Engineer: A tyrosine sits on a strand of our target, a gammaproteobacterial quinolinate phosphoribosyltransferase, right where a 76-residue minibinder meets it.

The target is MFDAYLIKENHIIACGGIRQAISTAKQLNPGKPVEVETETLAELEEAISAGADIIMLDNFSLEMMREAVKINAGRAALENSGNITLDNLKECAETGVDYISVGALTKHLKALDLSMRFKS

The starting binder is QHSSREELTFEAKTTREGSLETIKAFIRLALRIAEERGLPSVHIRIRFKREDGRRYVYLRATFSDGNILLLEITIQ

Structure prediction before any mutation:
Amino acid sequence: MFDAYLIKENHIIACGGIRQAISTAKQLNPGKPVEVETETLAELEEAISAGADIIMLDNFSLEMMREAVKINAGRAALENSGNITLDNLKECAETGVDYISVGALTKHLKALDLSMRFKS
Amino acid sequence: QHSSREELTFEAKTTREGSLETIKAFIRLALRIAEERGLPSVHIRIRFKREDGRRYVYLRATFSDGNILLLEITIQ
Repeated sequence: MFDAYLIKENHIIACGGIRQAISTAKQLNPGKPVEVETETLAELEEAISAGADIIMLDNFSLEMMREAVKINAGRAALENSGNITLDNLKECAETGVDYISVGALTKHLKALDLSMRFKS
Repeated sequence: QHSSREELTFEAKTTREGSLETIKAFIRLALRIAEERGLPSVHIRIRFKREDGRRYVYLRATFSDGNILLLEITIQ
């Protein structure tokens, strides 16, 4: 059972844009929250306008995350994803996003360990 | 290809500073479990919630074999 319907870049391309993808997802899954991935502030603004429930900020810098929180003004839930390390976790959490996502593959786990060792 | 999945829930009550260290500890534990079990991936989601003036942090680790680890933090 899914908490939200996740719209990824391939779905956006197939639908011809973020607005159409969100509209279609809401029609196909009434009453279920819709989450969309965005990579830019322009895509964020479009997702807010189209009524996304959760907006994933994929590989945003801290400065972009802070700007996203201001632009959003509490309209959608924001989820930060990508480029998260144990060293930047505090600052990411302090931006005011509602969610933080960390995905790790086995080979990616080694890269995280090396980053932590060099920063101590 | 799993006959069942396991879901384990933990709770903690701590300060704001302690919650950061608890979050980091949870992430390290999830990564260690994935490596020890030879799992190709783990996904961790952290939710920050405020309700009636209290702050909560919910953490979910979903392993590639379908097992789930949950932690609920109440910030005092």

How do they fit together?

Analyst: Every structure and outcome here comes from a prediction model, so real binding may differ. The binder's second strand pairs with the target backbone from D98 to A104, alongside that tyrosine, Y99. Its first helix lies against the target's L86, L89, K90 and L109.

Engineer: With that design as the template, what does K24M+L31S+R47H do?

Analyst: Predicted binding is about the same, so the template stays. On the binder's helix, M24 keeps the target's L86 and adds M116, while the smaller S31 still touches L109. On the strand, H47 rests against Y99 as arginine does.

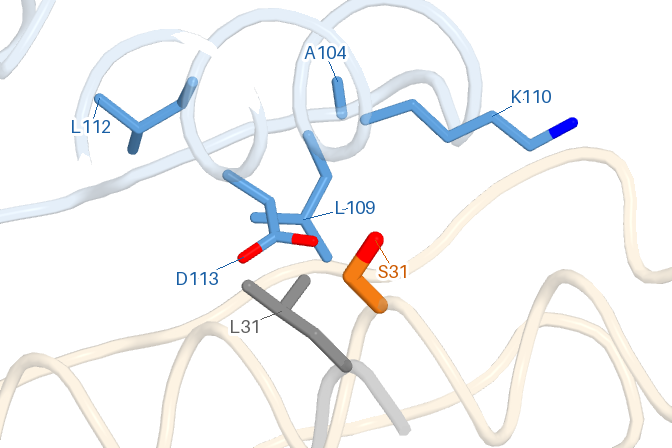
L31S near the target's L109, L112 and D113, with the old side chain gray, the new one orange and target residues blue. These views use one predicted model apiece and draw its polar contacts as dashes; the text counts only contacts that most of the models share.

Engineer: What about L20R, in the helix?

Analyst: It is predicted to bind far more weakly, with no reliable placement on the target. The binder's L20 lies against the target's L89 and K90. Arginine probably suits neither, bringing a charge to the leucine and a like charge to the lysine.

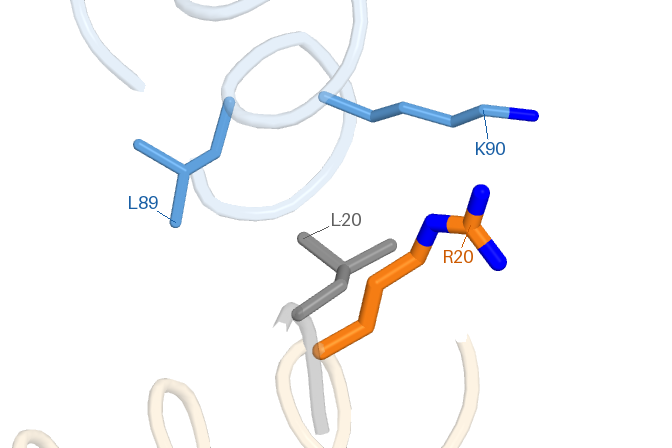
L20R with the target's L89 and K90.

Engineer: And L20F at the same position?

Analyst: This variant is predicted to bind more tightly and becomes the template. The ring touches the target's K90 and A93 instead of L89 and K90, and the binder's E17 gains a salt bridge to K90. A broad, uncharged side chain seems to suit the small alanine and the lysine's hydrocarbon stem.

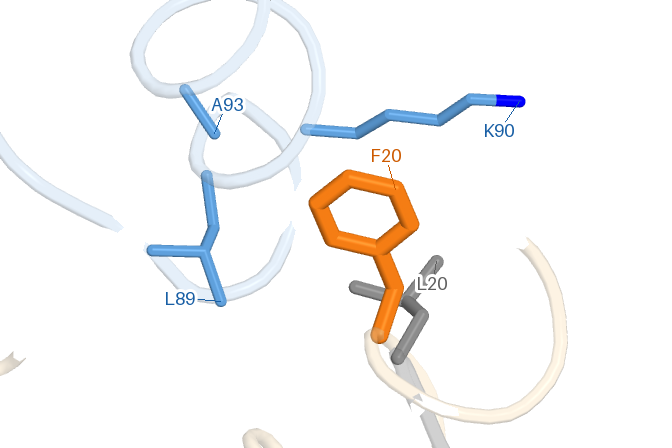
L20F beside the target's L89, K90 and A93.

Engineer: How does I27L+I46Y+R47V fare?

Analyst: It is predicted to bind much more weakly, and the model cannot settle on an arrangement. In the template, the binder's I27 touches L86, I46 pairs with and presses against I100, and R47 lies on Y99 and hydrogen-bonds to it. With all three changed, I can't single out a cause.

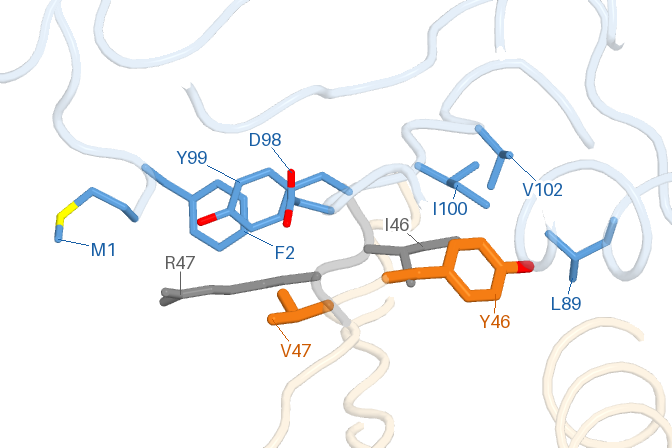
I46Y and R47V near the target's D98, Y99 and I100.

Engineer: What happens with R47Q alone?

Analyst: Expected binding is essentially unchanged, and the swap isn't kept. Glutamine preserves both the packing and the hydrogen bond with the target's Y99, so a positive charge appears unnecessary here.

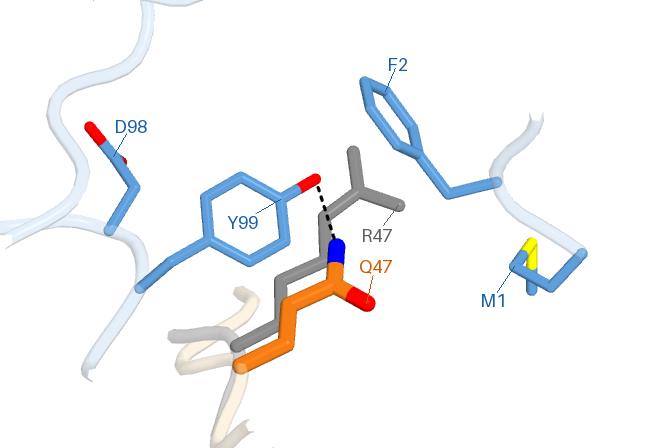
R47Q next to the target's D98 and Y99.

Engineer: And H2N, near the binder's N-terminus?

Analyst: It is predicted to bind about as tightly as the template, which stands. Neither side chain makes lasting contact with the target from this loop.

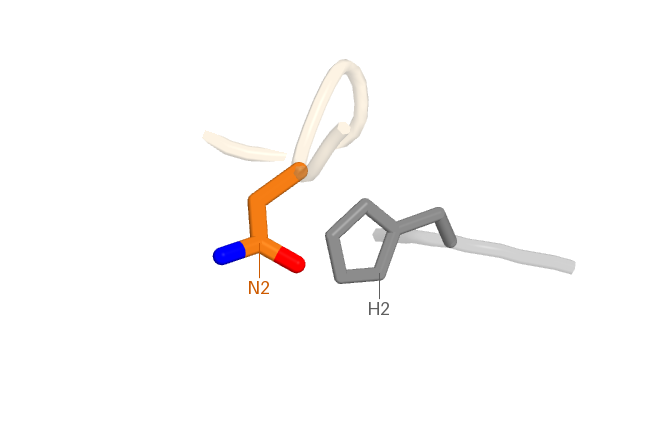
H2N, with the old binder laid onto the new pose and no target residue close enough to draw.

Engineer: What does L31I+R54Q+E72K give?

Analyst: It is predicted to bind more tightly, so these swaps join L20F in the template. The binder's I31 meets the target's L109 just as leucine does, while positions 54 and 72, on the third and fourth strands, have no steady target contact before or after. The contacts don't explain the gain, and no single swap can take the credit.

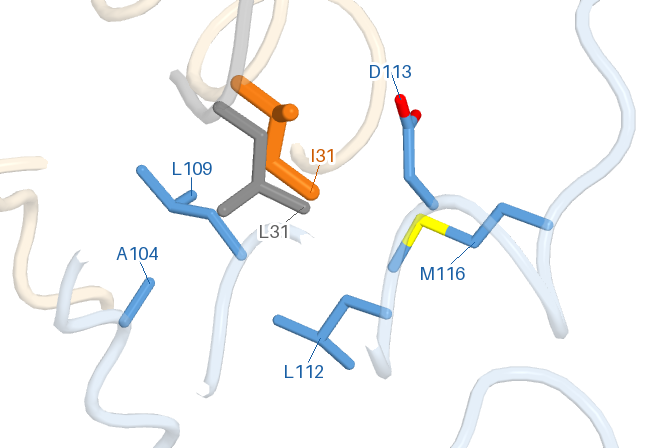
L31I among the target's A104, L109, L112, D113 and M116.

Engineer: How about I44T+K49A+I75V?

Analyst: Predicted binding hardly moves, and the template is retained. The binder's T44 keeps the backbone hydrogen bond to V102, which needs no particular side chain, and positions 49 and 75 stay clear of the target. Elsewhere, its P40 picks up L109 and its H43 picks up S101, while R47 loses the hydrogen bond to Y99.

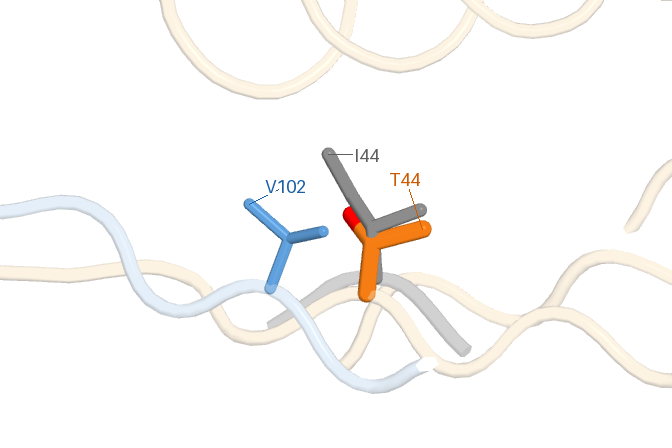
I44T opposite the target's V102.

Engineer: And E17A+I44V+R45S?

Analyst: That variant is predicted to bind far more weakly. The binder's V44 still pairs with V102, but A17 cannot form the salt bridge to K90. Replacing R45 removes bridges to the target's E35 and E79 and packing on Y99, leaving a serine that only grazes I100. The binder's R16 also loses its bridge to E94. Losing so many charge pairs probably matters, though their shares can't be separated.

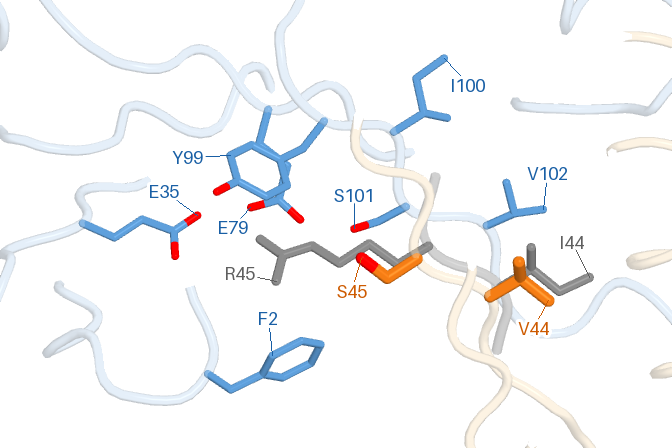
R45S and I44V with the target's E35, E79, Y99, I100 and V102.

Engineer: What about R16H+E17D+R47Q?

Analyst: It is predicted to bind about equally well, leaving the template as it is. On the helix, H16 hydrogen-bonds to the target's E94 in place of a salt bridge, and D17 still bridges to K90. Q47 again holds Y99. Each partner stays engaged, which may be why these swaps are tolerated.

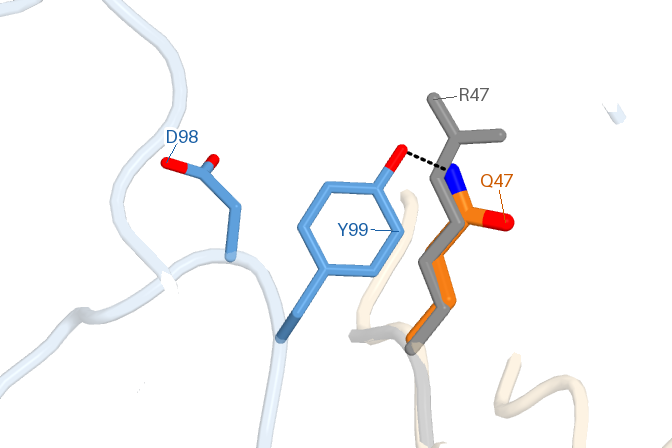
R47Q alongside the target's D98 and Y99.

Engineer: What does I46Y do by itself?

Analyst: It is predicted to bind much more weakly, again without a trustworthy placement. The binder's I46 sits against the target's I100 within the strand pairing, where a bulky ring with a hydroxyl probably cannot fit. This swap could account for the earlier result with I27L+I46Y+R47V, though that doesn't clear the other two.

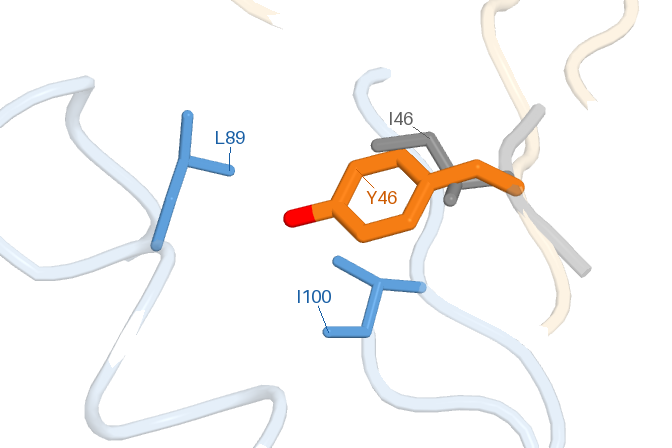
I46Y near the target's L89 and I100.

Engineer: And I75V by itself?

Analyst: The prediction shows no real change in binding, so it isn't adopted. Neither residue, on the binder's fourth strand, stays in touch with the target.

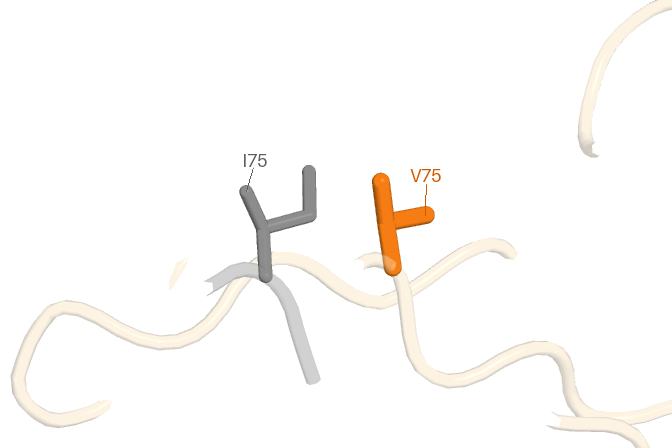
I75V, with no target residue near enough to be drawn.

Engineer: How does R45Q compare with the template?

Analyst: It is predicted to bind more weakly. Glutamine still lies on the target's Y99, adds F2 and hydrogen-bonds to E79, but the salt bridges to the target's E35 and E79 are gone. A neutral hydrogen bond seems a poor substitute beside two acids.

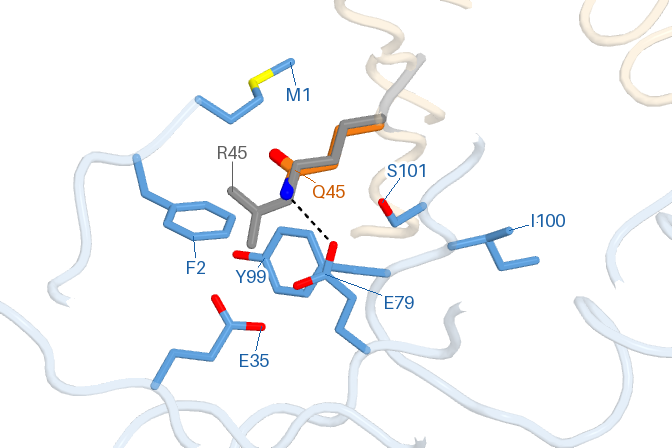
R45Q with the target's F2, E35, E79 and Y99.

Engineer: And R45H?

Analyst: This one is also predicted to bind more weakly. Histidine touches the target's F2 and Y99, and the binder's H43 gains a hydrogen bond to S101, but neither glutamate is bridged. All three replacements at 45 point to a need for arginine's reach and charge.

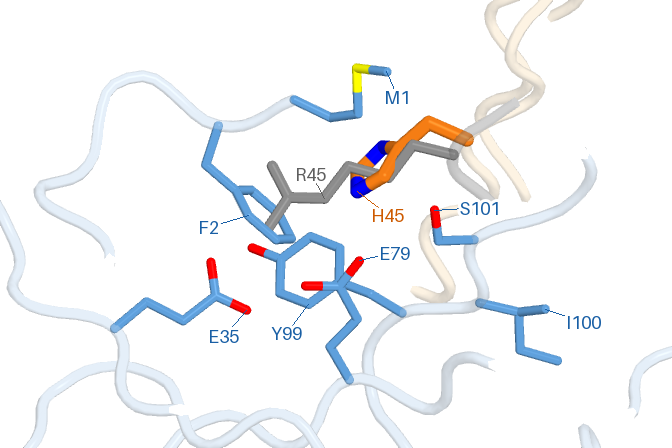
R45H among the target's F2, E35, E79 and Y99.

Engineer: What comes of E7S+A25S+E35I?

Analyst: Predicted binding is level with the template, which stays. The binder's E35, on the helix, sits near the like-charged D113 of the target, and isoleucine removes that pairing and touches K110. Positions 7 and 25 make no steady target contact. Relieving the apparent repulsion brings no net gain in this combination.

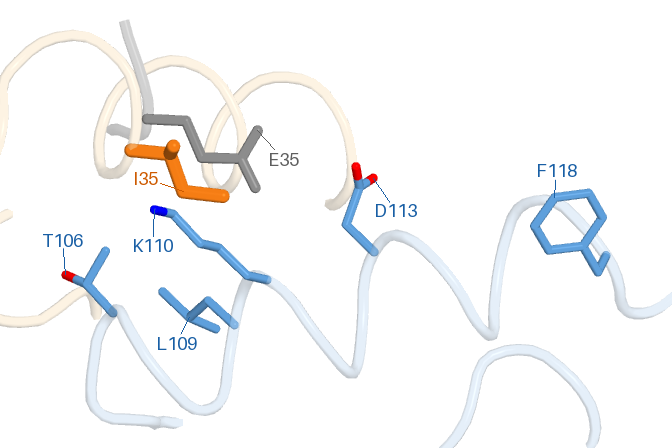
E35I near the target's L109, K110 and D113.

Engineer: What about F48Y, on the second strand?

Analyst: It is predicted to bind far more weakly. Tyrosine keeps phenylalanine's packing against the target's A93 and I100 and its backbone bond to D98, so the contacts don't explain the drop. Possibly the added hydroxyl is costly to bury among nonpolar side chains.

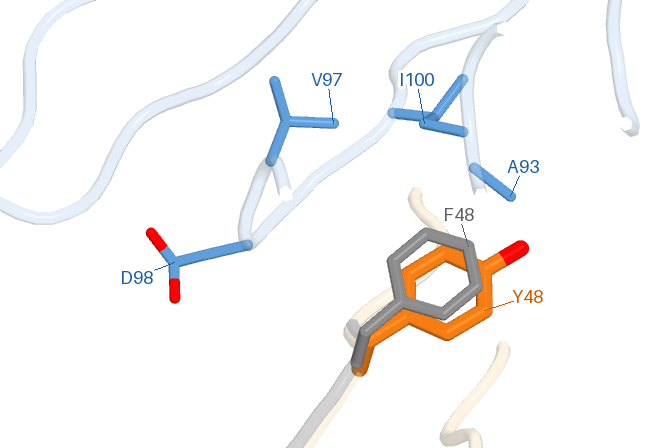
F48Y beside the target's A93, V97, D98 and I100.

Engineer: And R28W, in the helix?

Analyst: The variant is predicted to bind more weakly. The binder's R28 rests on the target's L86, whereas tryptophan touches R117 instead. The binder's R60 gains contact with F2, but the new contacts apparently don't make up for leaving L86.

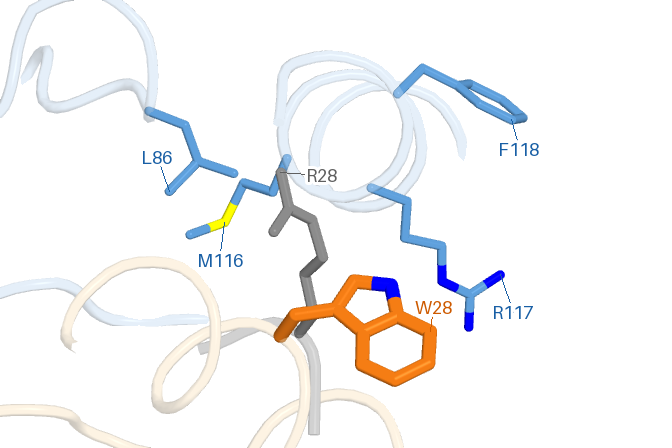
R28W with the target's L86, M116, R117 and F118.

Engineer: What does K24F do?

Analyst: It too is predicted to bind more weakly. Phenylalanine keeps the target's L86 and adds L89, but the binder's I23 loses L89 and R28 loses L86. This is despite new contacts from its E35 to K110 and from S41 to T106. The rigid ring may displace its neighbors, where flexible lysine or methionine can adapt.

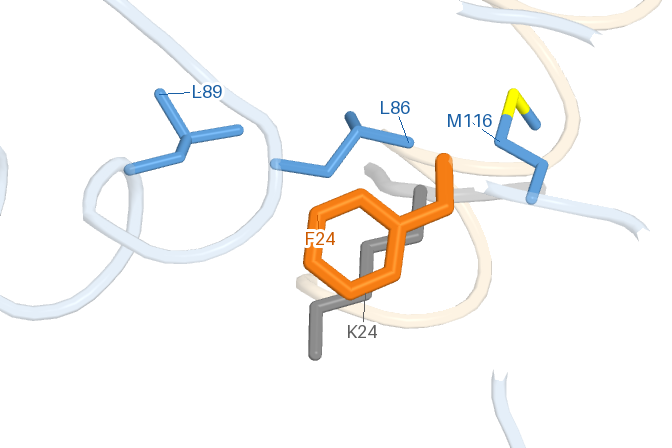
K24F against the target's L86, L89 and M116.

Engineer: Which design comes out best overall?

Analyst: The template carrying L20F+L31I+R54Q+E72K. It is predicted to bind far more tightly than the starting binder, with a confidently modelled interface.

Its sequence is QHSSREELTFEAKTTREGSFETIKAFIRLAIRIAEERGLPSVHIRIRFKREDGQRYVYLRATFSDGNILLLKITIQ

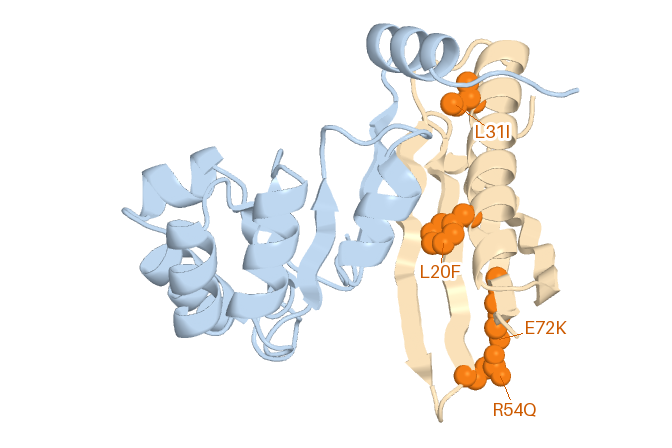
The final complex, with the target pale blue, the binder pale orange and side chains that differ from the start as orange spheres.

Engineer: So what does this target want from a binder?

Analyst: The predictions favor a strand that pairs through binder positions 42, 44, 46 and 48 with the target's A104, V102, I100 and D98. Along it, they favor arginine at 45 for the target's E35 and E79, isoleucine at 46 and phenylalanine at 48. Position 47 accepts arginine, glutamine or histidine against Y99.

On the helix, they favor phenylalanine at 20, over the target's K90 and A93, with an acid at 17 for K90 and a hydrogen-bond donor at 16 for E94. Isoleucines at 23, 27 and 31 cover L89, L86 and L109, although 31 looks tolerant, and long, flexible side chains at 24 and 28 suit L86.

The modelled results argue against arginine at 20, tyrosine at 46 or 48, removing the charge at 45, and large aromatic rings at 24 or 28.